The binder covered a patch of strands and loops on the ferredoxin subunit of a non-heme iron oxygenase from Actinomycetota. The strands presented a mix of polar and hydrophobic side chains, while the loops were rich in histidine, proline and isoleucine. All structures and effects on binding described here came from prediction, and none was measured.

Target sequence: MAWKAIADLDQLEEGDMMLVQLGEPVCIVRLYEDEVVAVHNTCTHQQQPLNEGYLQDDDTLICPAHNSRFDLRTGEPIGIPAVTPIPVYACKIEDGAIWVDMEQQLNDAAIPHKPYH

Starting binder, a 64-residue minibinder: QKFKLFSEMSPAERERYLKLSEALSQYVKENGATTKAEFEALAKKITDPDLRDLLEAMIEAYEQ

The two are predicted to dock like this:
């Protein structure tokens, strides 16, 4: 377990997302109803930044580059061209803060690597 | 139909696109296609014209 407080909850509005560097780029999304989720910020199609995408009311996120779509709770791709899941990390609200534990990946998605060259 | 970014779609276009792209993504997953070449092969086998047209538009976008 390696829980880290990464922000005060009031620093992130409901329906918004923020990029945080926690050894990996992580997209923190504040869903409605006082929920937070943490996903790797790298779209599995061509490694575009997911925090620049479009959150939908069903807790899915559309990557802005080619419309890849991911279920933020499971990391599963539900819209091509992405066909592999994104990592989902343990994330909670506690004591008015957003916490992430990068040692607790909730799914089996591979950690992405940027290609060189 | 030409590929269109989600940000460029009207609300009605977005609603239709979300349903169709989800169905296409499921079909792609069930057939195990993961690469552009595999998407191209799958497009030749799809009989549903809406799914085929969407997949073909996305393949064109791969080259951009």
């Amino acid at each position: 377990m390696a829980w880290k407080a990464i922000a005060d909850l009031d620093q992130l509005e409901e329906g918004d997302m923020m990029l945080v560097q926690l050894g990996e780029p992580v997209c923190i999304v504040r869903l409605y109803e006082d929920e937070v989720v943490a996903v790797h910020n790298t779209c599995t199609h061509q490694q575009q930044p997911l925090n620049e995408g479009y959150l939908q009311d069903d807790d899915t996120l559309i990557c802005p580059a080619h419309n890849s779509r991911f279920d933020l709770r499971t990391g599963e791709p539900i819209g091509i061209p992405a066909v592999t899941p994104i990592p989902v990390y343990a994330c909670k609200i506690e004591d008015g803060a957003i916490w992430v534990d990068m040692e607790q990946q909730l799914n089996d998605a591979a950690i992405p690597h940027k290609p060189y060259h | 139909q030409k590929f269109k970014l989600f940000s460029e779609m009207s609300p009605a276009e977005r609603e239709r696109y979300l349903k169709l792209s989800e169905a296409l993504s499921q079909y792609v997953k069930e057939n195990g296609a993961t690469t552009k070449a595999e998407f191209e092969a799958l497009a030749k086998k799809i009989t549903d014209p809406d799914l085929r047209d969407l997949l073909e538009a996305m393949i064109e976008a791969y080259e951009q």

Each design was made from the incumbent, the best binder up to that point, and compared with it. All changes were in the binder.

When F to N at position 3 and S to G at position 21 were modeled together, the complex was greatly destabilized. F3, in the N-terminal loop, had rested against target H66, and S21, in helix 1, had grazed target I78 and G79. The variant could not be placed reliably, so its contacts were unknown.

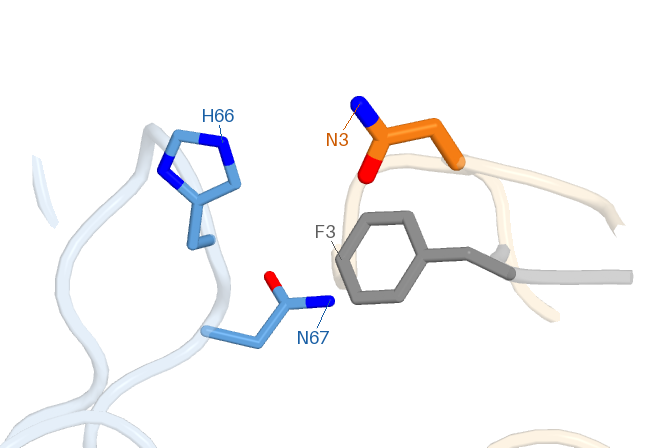
F to N at position 3 with target H66 and N67; close-ups show the old side chain in gray, the new one in orange and target residues in blue. Here and below, any dashes link polar atoms that lie close in one sampled model; the text follows the consensus of the predictions, so the two can differ.

S to G at position 21 alone was predicted to weaken binding. The glycine made no lasting contact, binder S25 left target G79, and binder E22 came near the like-charged target D58. Glycine may have loosened the helix. The drop was smaller than before, suggesting that the change at position 3 had carried its own cost.

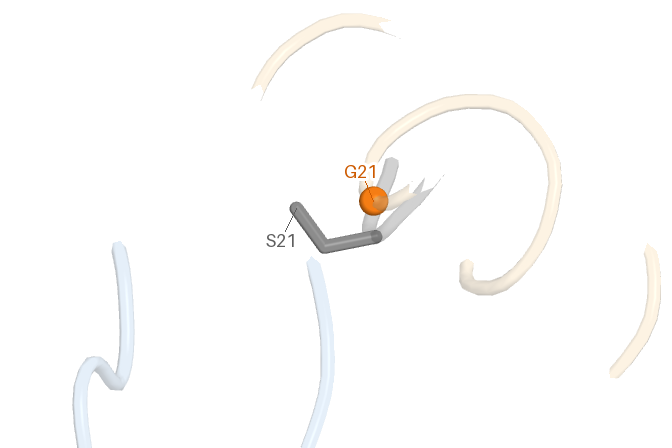
S to G at position 21, with no target residue near enough to draw.

For A to R at position 33, the model indicated impaired binding. This loop alanine had only brushed target V83. A long, charged side chain may have suited that hydrophobic neighbor poorly, but no dependable pose emerged to show it.

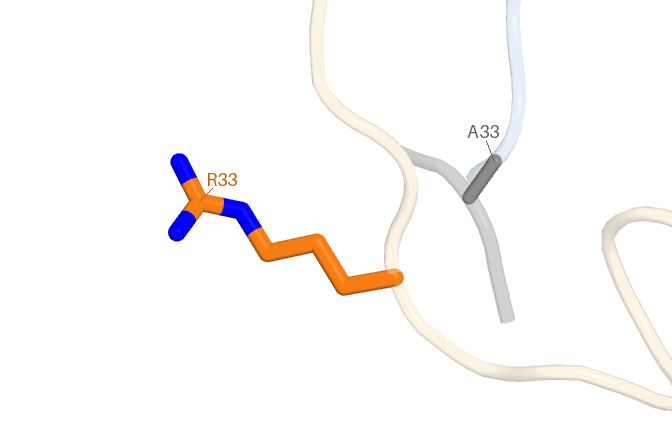
A to R at position 33, laid onto the earlier pose, with no target residue near enough to draw.

The design with Y to H at position 17 and E to I at position 22 showed much poorer predicted binding. In helix 1, Y17 had lain against target N67, and E22 had formed a salt bridge with target R69. Histidine offered a smaller ring and isoleucine no charge, but the pose was uncertain and their effects could not be separated.

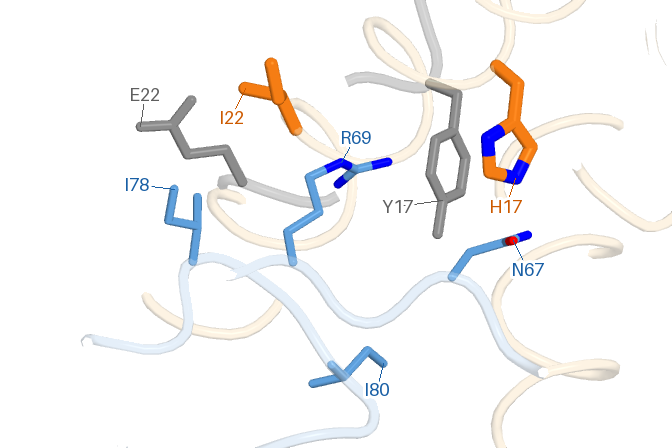
Y to H at position 17 and E to I at position 22, with target N67, R69, I78 and I80.

The design with L to K at position 5 and S to P at position 7 was predicted to bind far better. Local contacts did little to explain this: K5 still skimmed target P64, A65 and N67, and P7 lay against target Y54 as serine had. Proline may have stiffened the loop, and lysine may have suited a largely exposed site. Elsewhere, binder S21 hydrogen-bonded to the target I80 backbone, L54 met I80 and the A61 backbone bonded to target H45, while binder V28 and T34 lost their packing. This design became the incumbent.

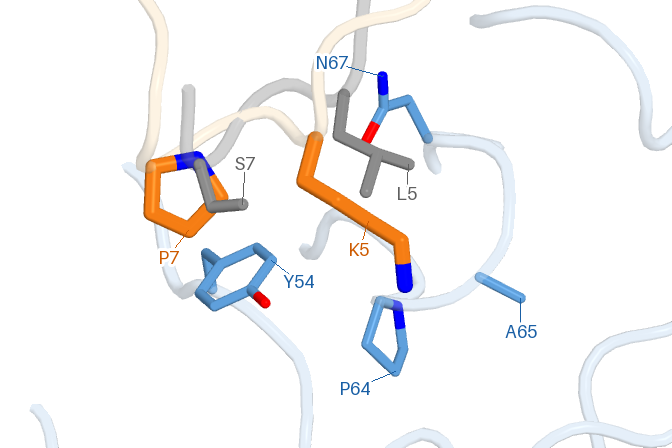
L to K at position 5 and S to P at position 7, with target Y54, P64, A65 and N67.

When K to R at position 5 and A to V at position 61 were modeled, the complex was destabilized. R5 gained a hydrogen bond to the target P64 backbone. In helix 3, however, V61 leaned on target H66 and gave up alanine's backbone bonds to target H45 and Q46. The branched side chain may have fitted this loop less well.

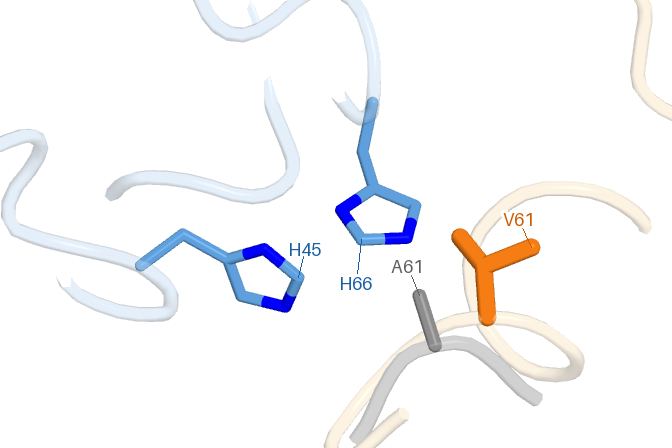
A to V at position 61, with target H45 and H66.

K to L at position 5 with Y to L at position 62 was expected to weaken binding. L5 remained peripheral. Y62, in helix 3, had packed against target H45 and P81 and hydrogen-bonded to the P81 backbone, whereas L62 lay against target H66 instead. Losing the ring and hydroxyl plausibly mattered, although the reversion at position 5 may have contributed.

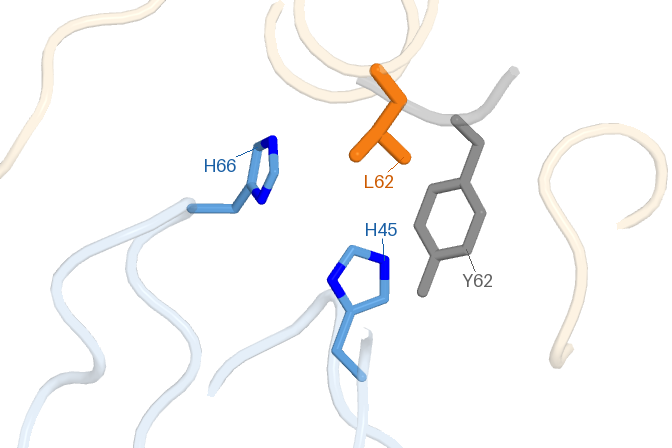
Y to L at position 62 with target H45 and H66, the old binder laid onto the new pose.

For K to E at position 5 and S to V at position 25, the model gave severely impaired binding. E5 lost lysine's light contacts. S25, in helix 1, had sat against target I78 and G79; V25 spread across P77, G79, I80 and V83. The binder shifted, and the backbone bonds from its K4 and F6 to target N67 broke. Either the charge reversal or the added bulk could have displaced it.

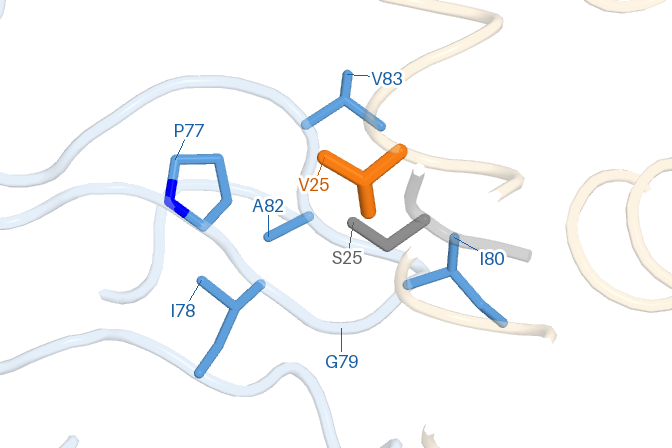
S to V at position 25, with target P77, I78, G79, I80, A82 and V83.

The design with L to Q at position 54 showed better predicted binding. Leucine, in helix 3, had touched target I80, while glutamine made no persistent contact, so the benefit was probably indirect. Binder F3 now reached target N67, and Y17 packed against target I62 and hydrogen-bonded to the N67 backbone, although binder S21 and A61 lost their bonds to target I80 and H45. This design became the incumbent.

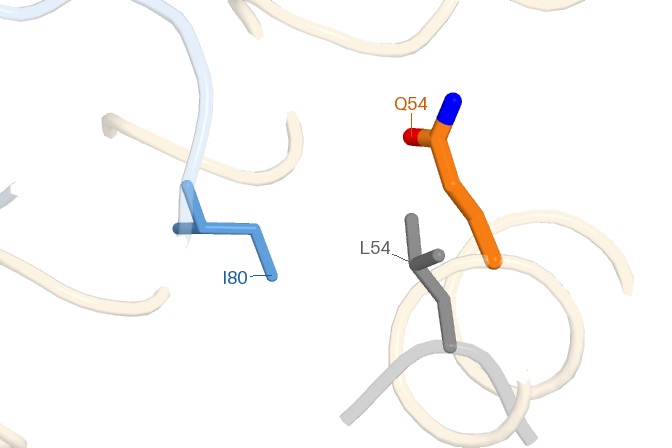
L to Q at position 54, with target I80.

The design with M to D at position 58 and Y to F at position 62 was predicted to bind worse. M58, in helix 3, had covered target I80 and P81; aspartate kept only I80, placing a charge beside a hydrophobic side chain. F62 moved from target H45 toward I80, retaining P81 but losing the backbone bond to Q46. Either change could have been responsible.

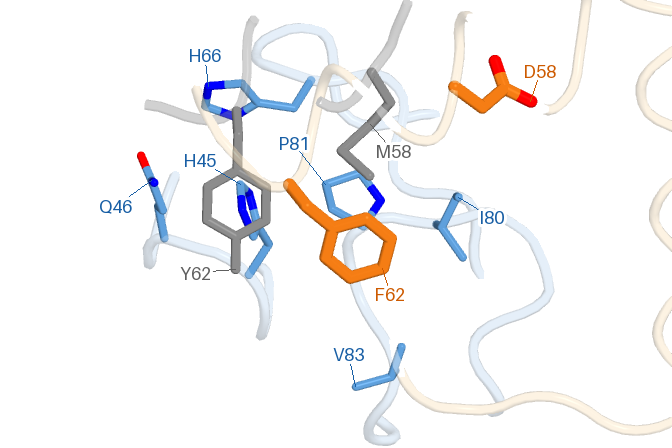
Y to F at position 62 and M to D at position 58, with target H45, Q46, H66, I80, P81 and V83.

When L to M at position 18 and Q to N at position 64 were modeled, the complex lost stability. M18, in helix 1, kept leucine's contacts with target Q56 and R69 and added packing against R69. The shorter terminal N64 lost the backbone bond to target H66, and binder Y62 lost its bond to target Q46. A looser C-terminus may have outweighed the extra packing.

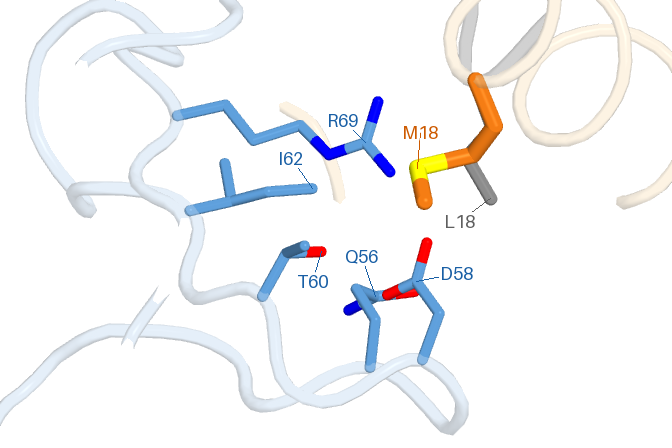
L to M at position 18, with target Q56, D58, T60, I62 and R69.

F to A at position 3 with K to V at position 5 was predicted to weaken binding greatly. Alanine abandoned the ring's contacts with target H66 and N67, V5 only grazed N67, and binder Y17 lost its hold on target I62 and the N67 backbone. Like the earlier asparagine, this suggested a need for a large side chain at position 3, though neither change was tested alone.

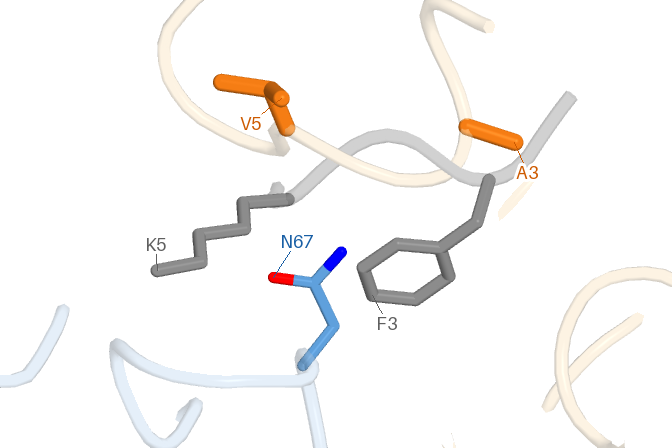
F to A at position 3 and K to V at position 5 with target N67, the old binder laid onto the new pose.

For L to N at position 24 and A to S at position 61, the model indicated impaired binding. A61 had only brushed target H66, and serine added hydrogen bonds to target H45 and Q46. N24, in helix 1, still touched target I80, but a polar amide was presumably a poorer partner for it than leucine. Binder Y17 again lost its contact with target I62.

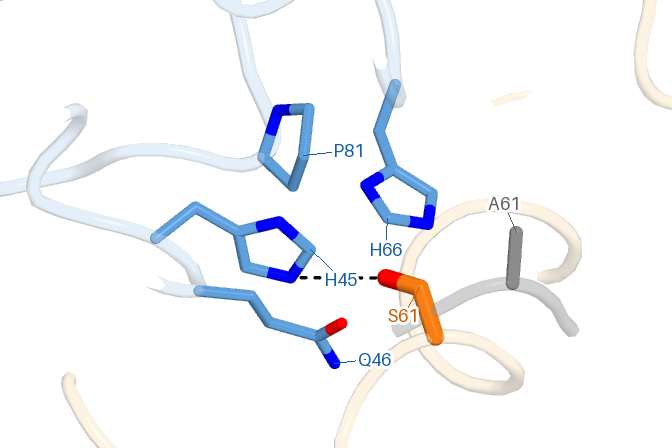
A to S at position 61 with target H45, Q46, H66 and P81, the old binder laid onto the new pose.

The design with S to I at position 21 and A to L at position 61 showed far poorer predicted binding. I21 traded serine's hydrogen bond to target R69 for packing against target G79. L61 pressed on target H66 and bonded through its backbone to H45 and Q46. Binder Y17 and L18 left target I62 and Q56, respectively, suggesting that the added bulk had disturbed the fit.

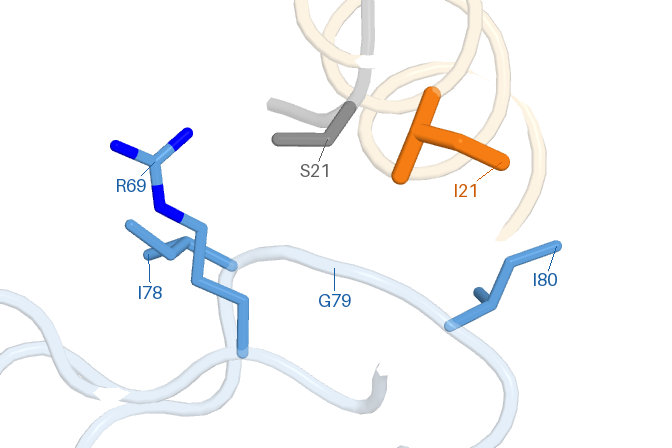
S to I at position 21, with target R69, I78, G79 and I80.

The design with K to T at position 5 and M to Y at position 58 was expected to bind worse. T5 kept the same glancing contacts. Y58 retained target I80 and P81, reached H66, and both packed against and hydrogen-bonded to H45. Binder Y62 meanwhile lost its packing on H45, so the new ring may have competed with the existing one.

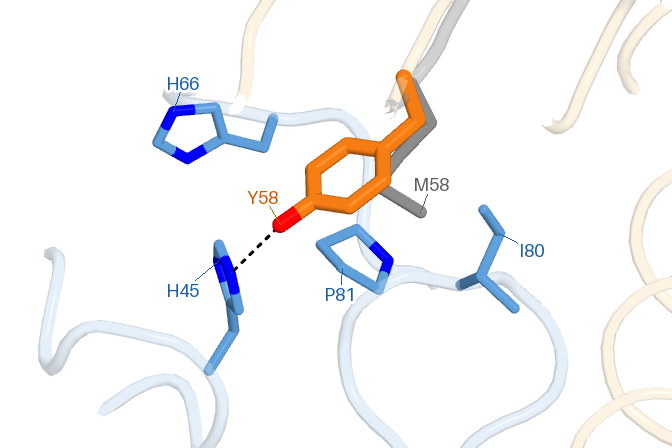
M to Y at position 58, with target H45, H66, I80 and P81.

When M to T at position 58 and E to D at position 63 were modeled, the complex was stabilized. The compact threonine kept methionine's packing on target I80 and P81, perhaps leaving room for binder F39, which now reached I80. In the C-terminal loop, E63 had only skimmed target Q46 and H66, whereas D63 hydrogen-bonded to Q46. Binder Y62 gained a backbone bond to target H45, and S21 switched from target R69 to the I78 backbone. Both changes were kept, with their separate contributions unresolved.

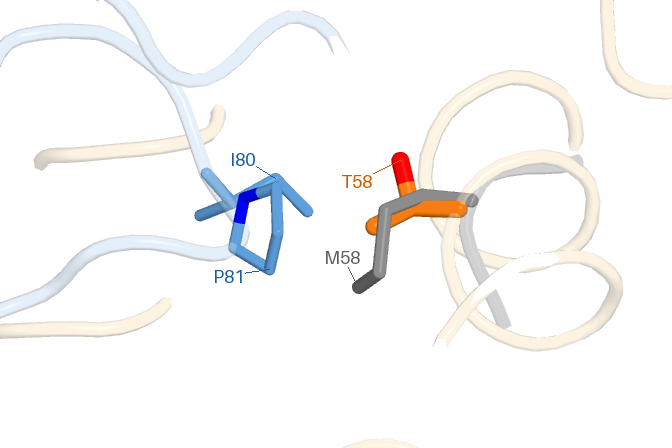
M to T at position 58, with target I80 and P81.

This last design was the best overall, with a confidently modeled interface and far better predicted binding than the start. It carried L to K at position 5, S to P at position 7, L to Q at position 54, M to T at position 58 and E to D at position 63.

Final binder: QKFKKFPEMSPAERERYLKLSEALSQYVKENGATTKAEFEALAKKITDPDLRDQLEATIEAYDQ

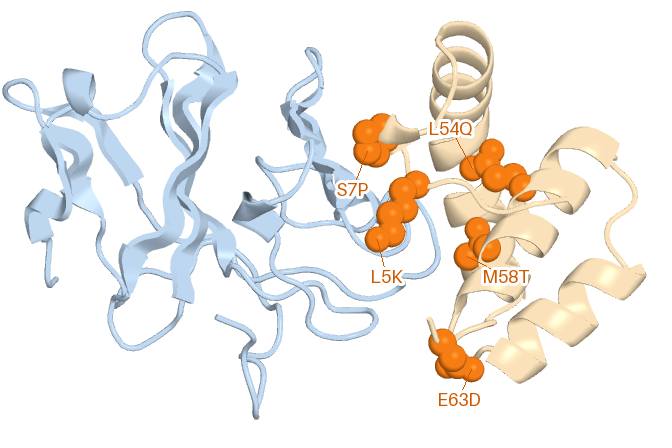
The final complex, with the target in pale blue, the binder in pale orange and side chains that differ from the start as orange spheres.

Taken together, the predictions favored an N-terminal loop bonded to target N67 through the backbone of binder K4 and F6, with F3 against target H66 and N67, F6 across target Y54, Q56 and I62, and P7 on Y54. In helix 1, they favored tyrosine at position 17 against target I62 and N67, and serines at positions 21 and 25 along target P77 to G79. The hydrophobic target I80, P81 and V83 were covered by binder L24, V28, T34, F39 and a compact, uncharged residue at position 58. Near target H45, Q46 and H66, the preferred binder residues were alanine at 61, tyrosine at 62, aspartate at 63 and glutamine at 64, while lysine at 5 and glutamine at 54 suited the margins.

The predictions disfavored glycine at binder position 21 and arginine at 33. Less certainly, because these changes came in pairs, they argued against smaller side chains at 3 or 17, added bulk at 21, 25 or 61, loss of the charge at 22, asparagine at 24, and aspartate or tyrosine at 58. New local contacts often failed to improve predicted binding when contacts elsewhere were lost.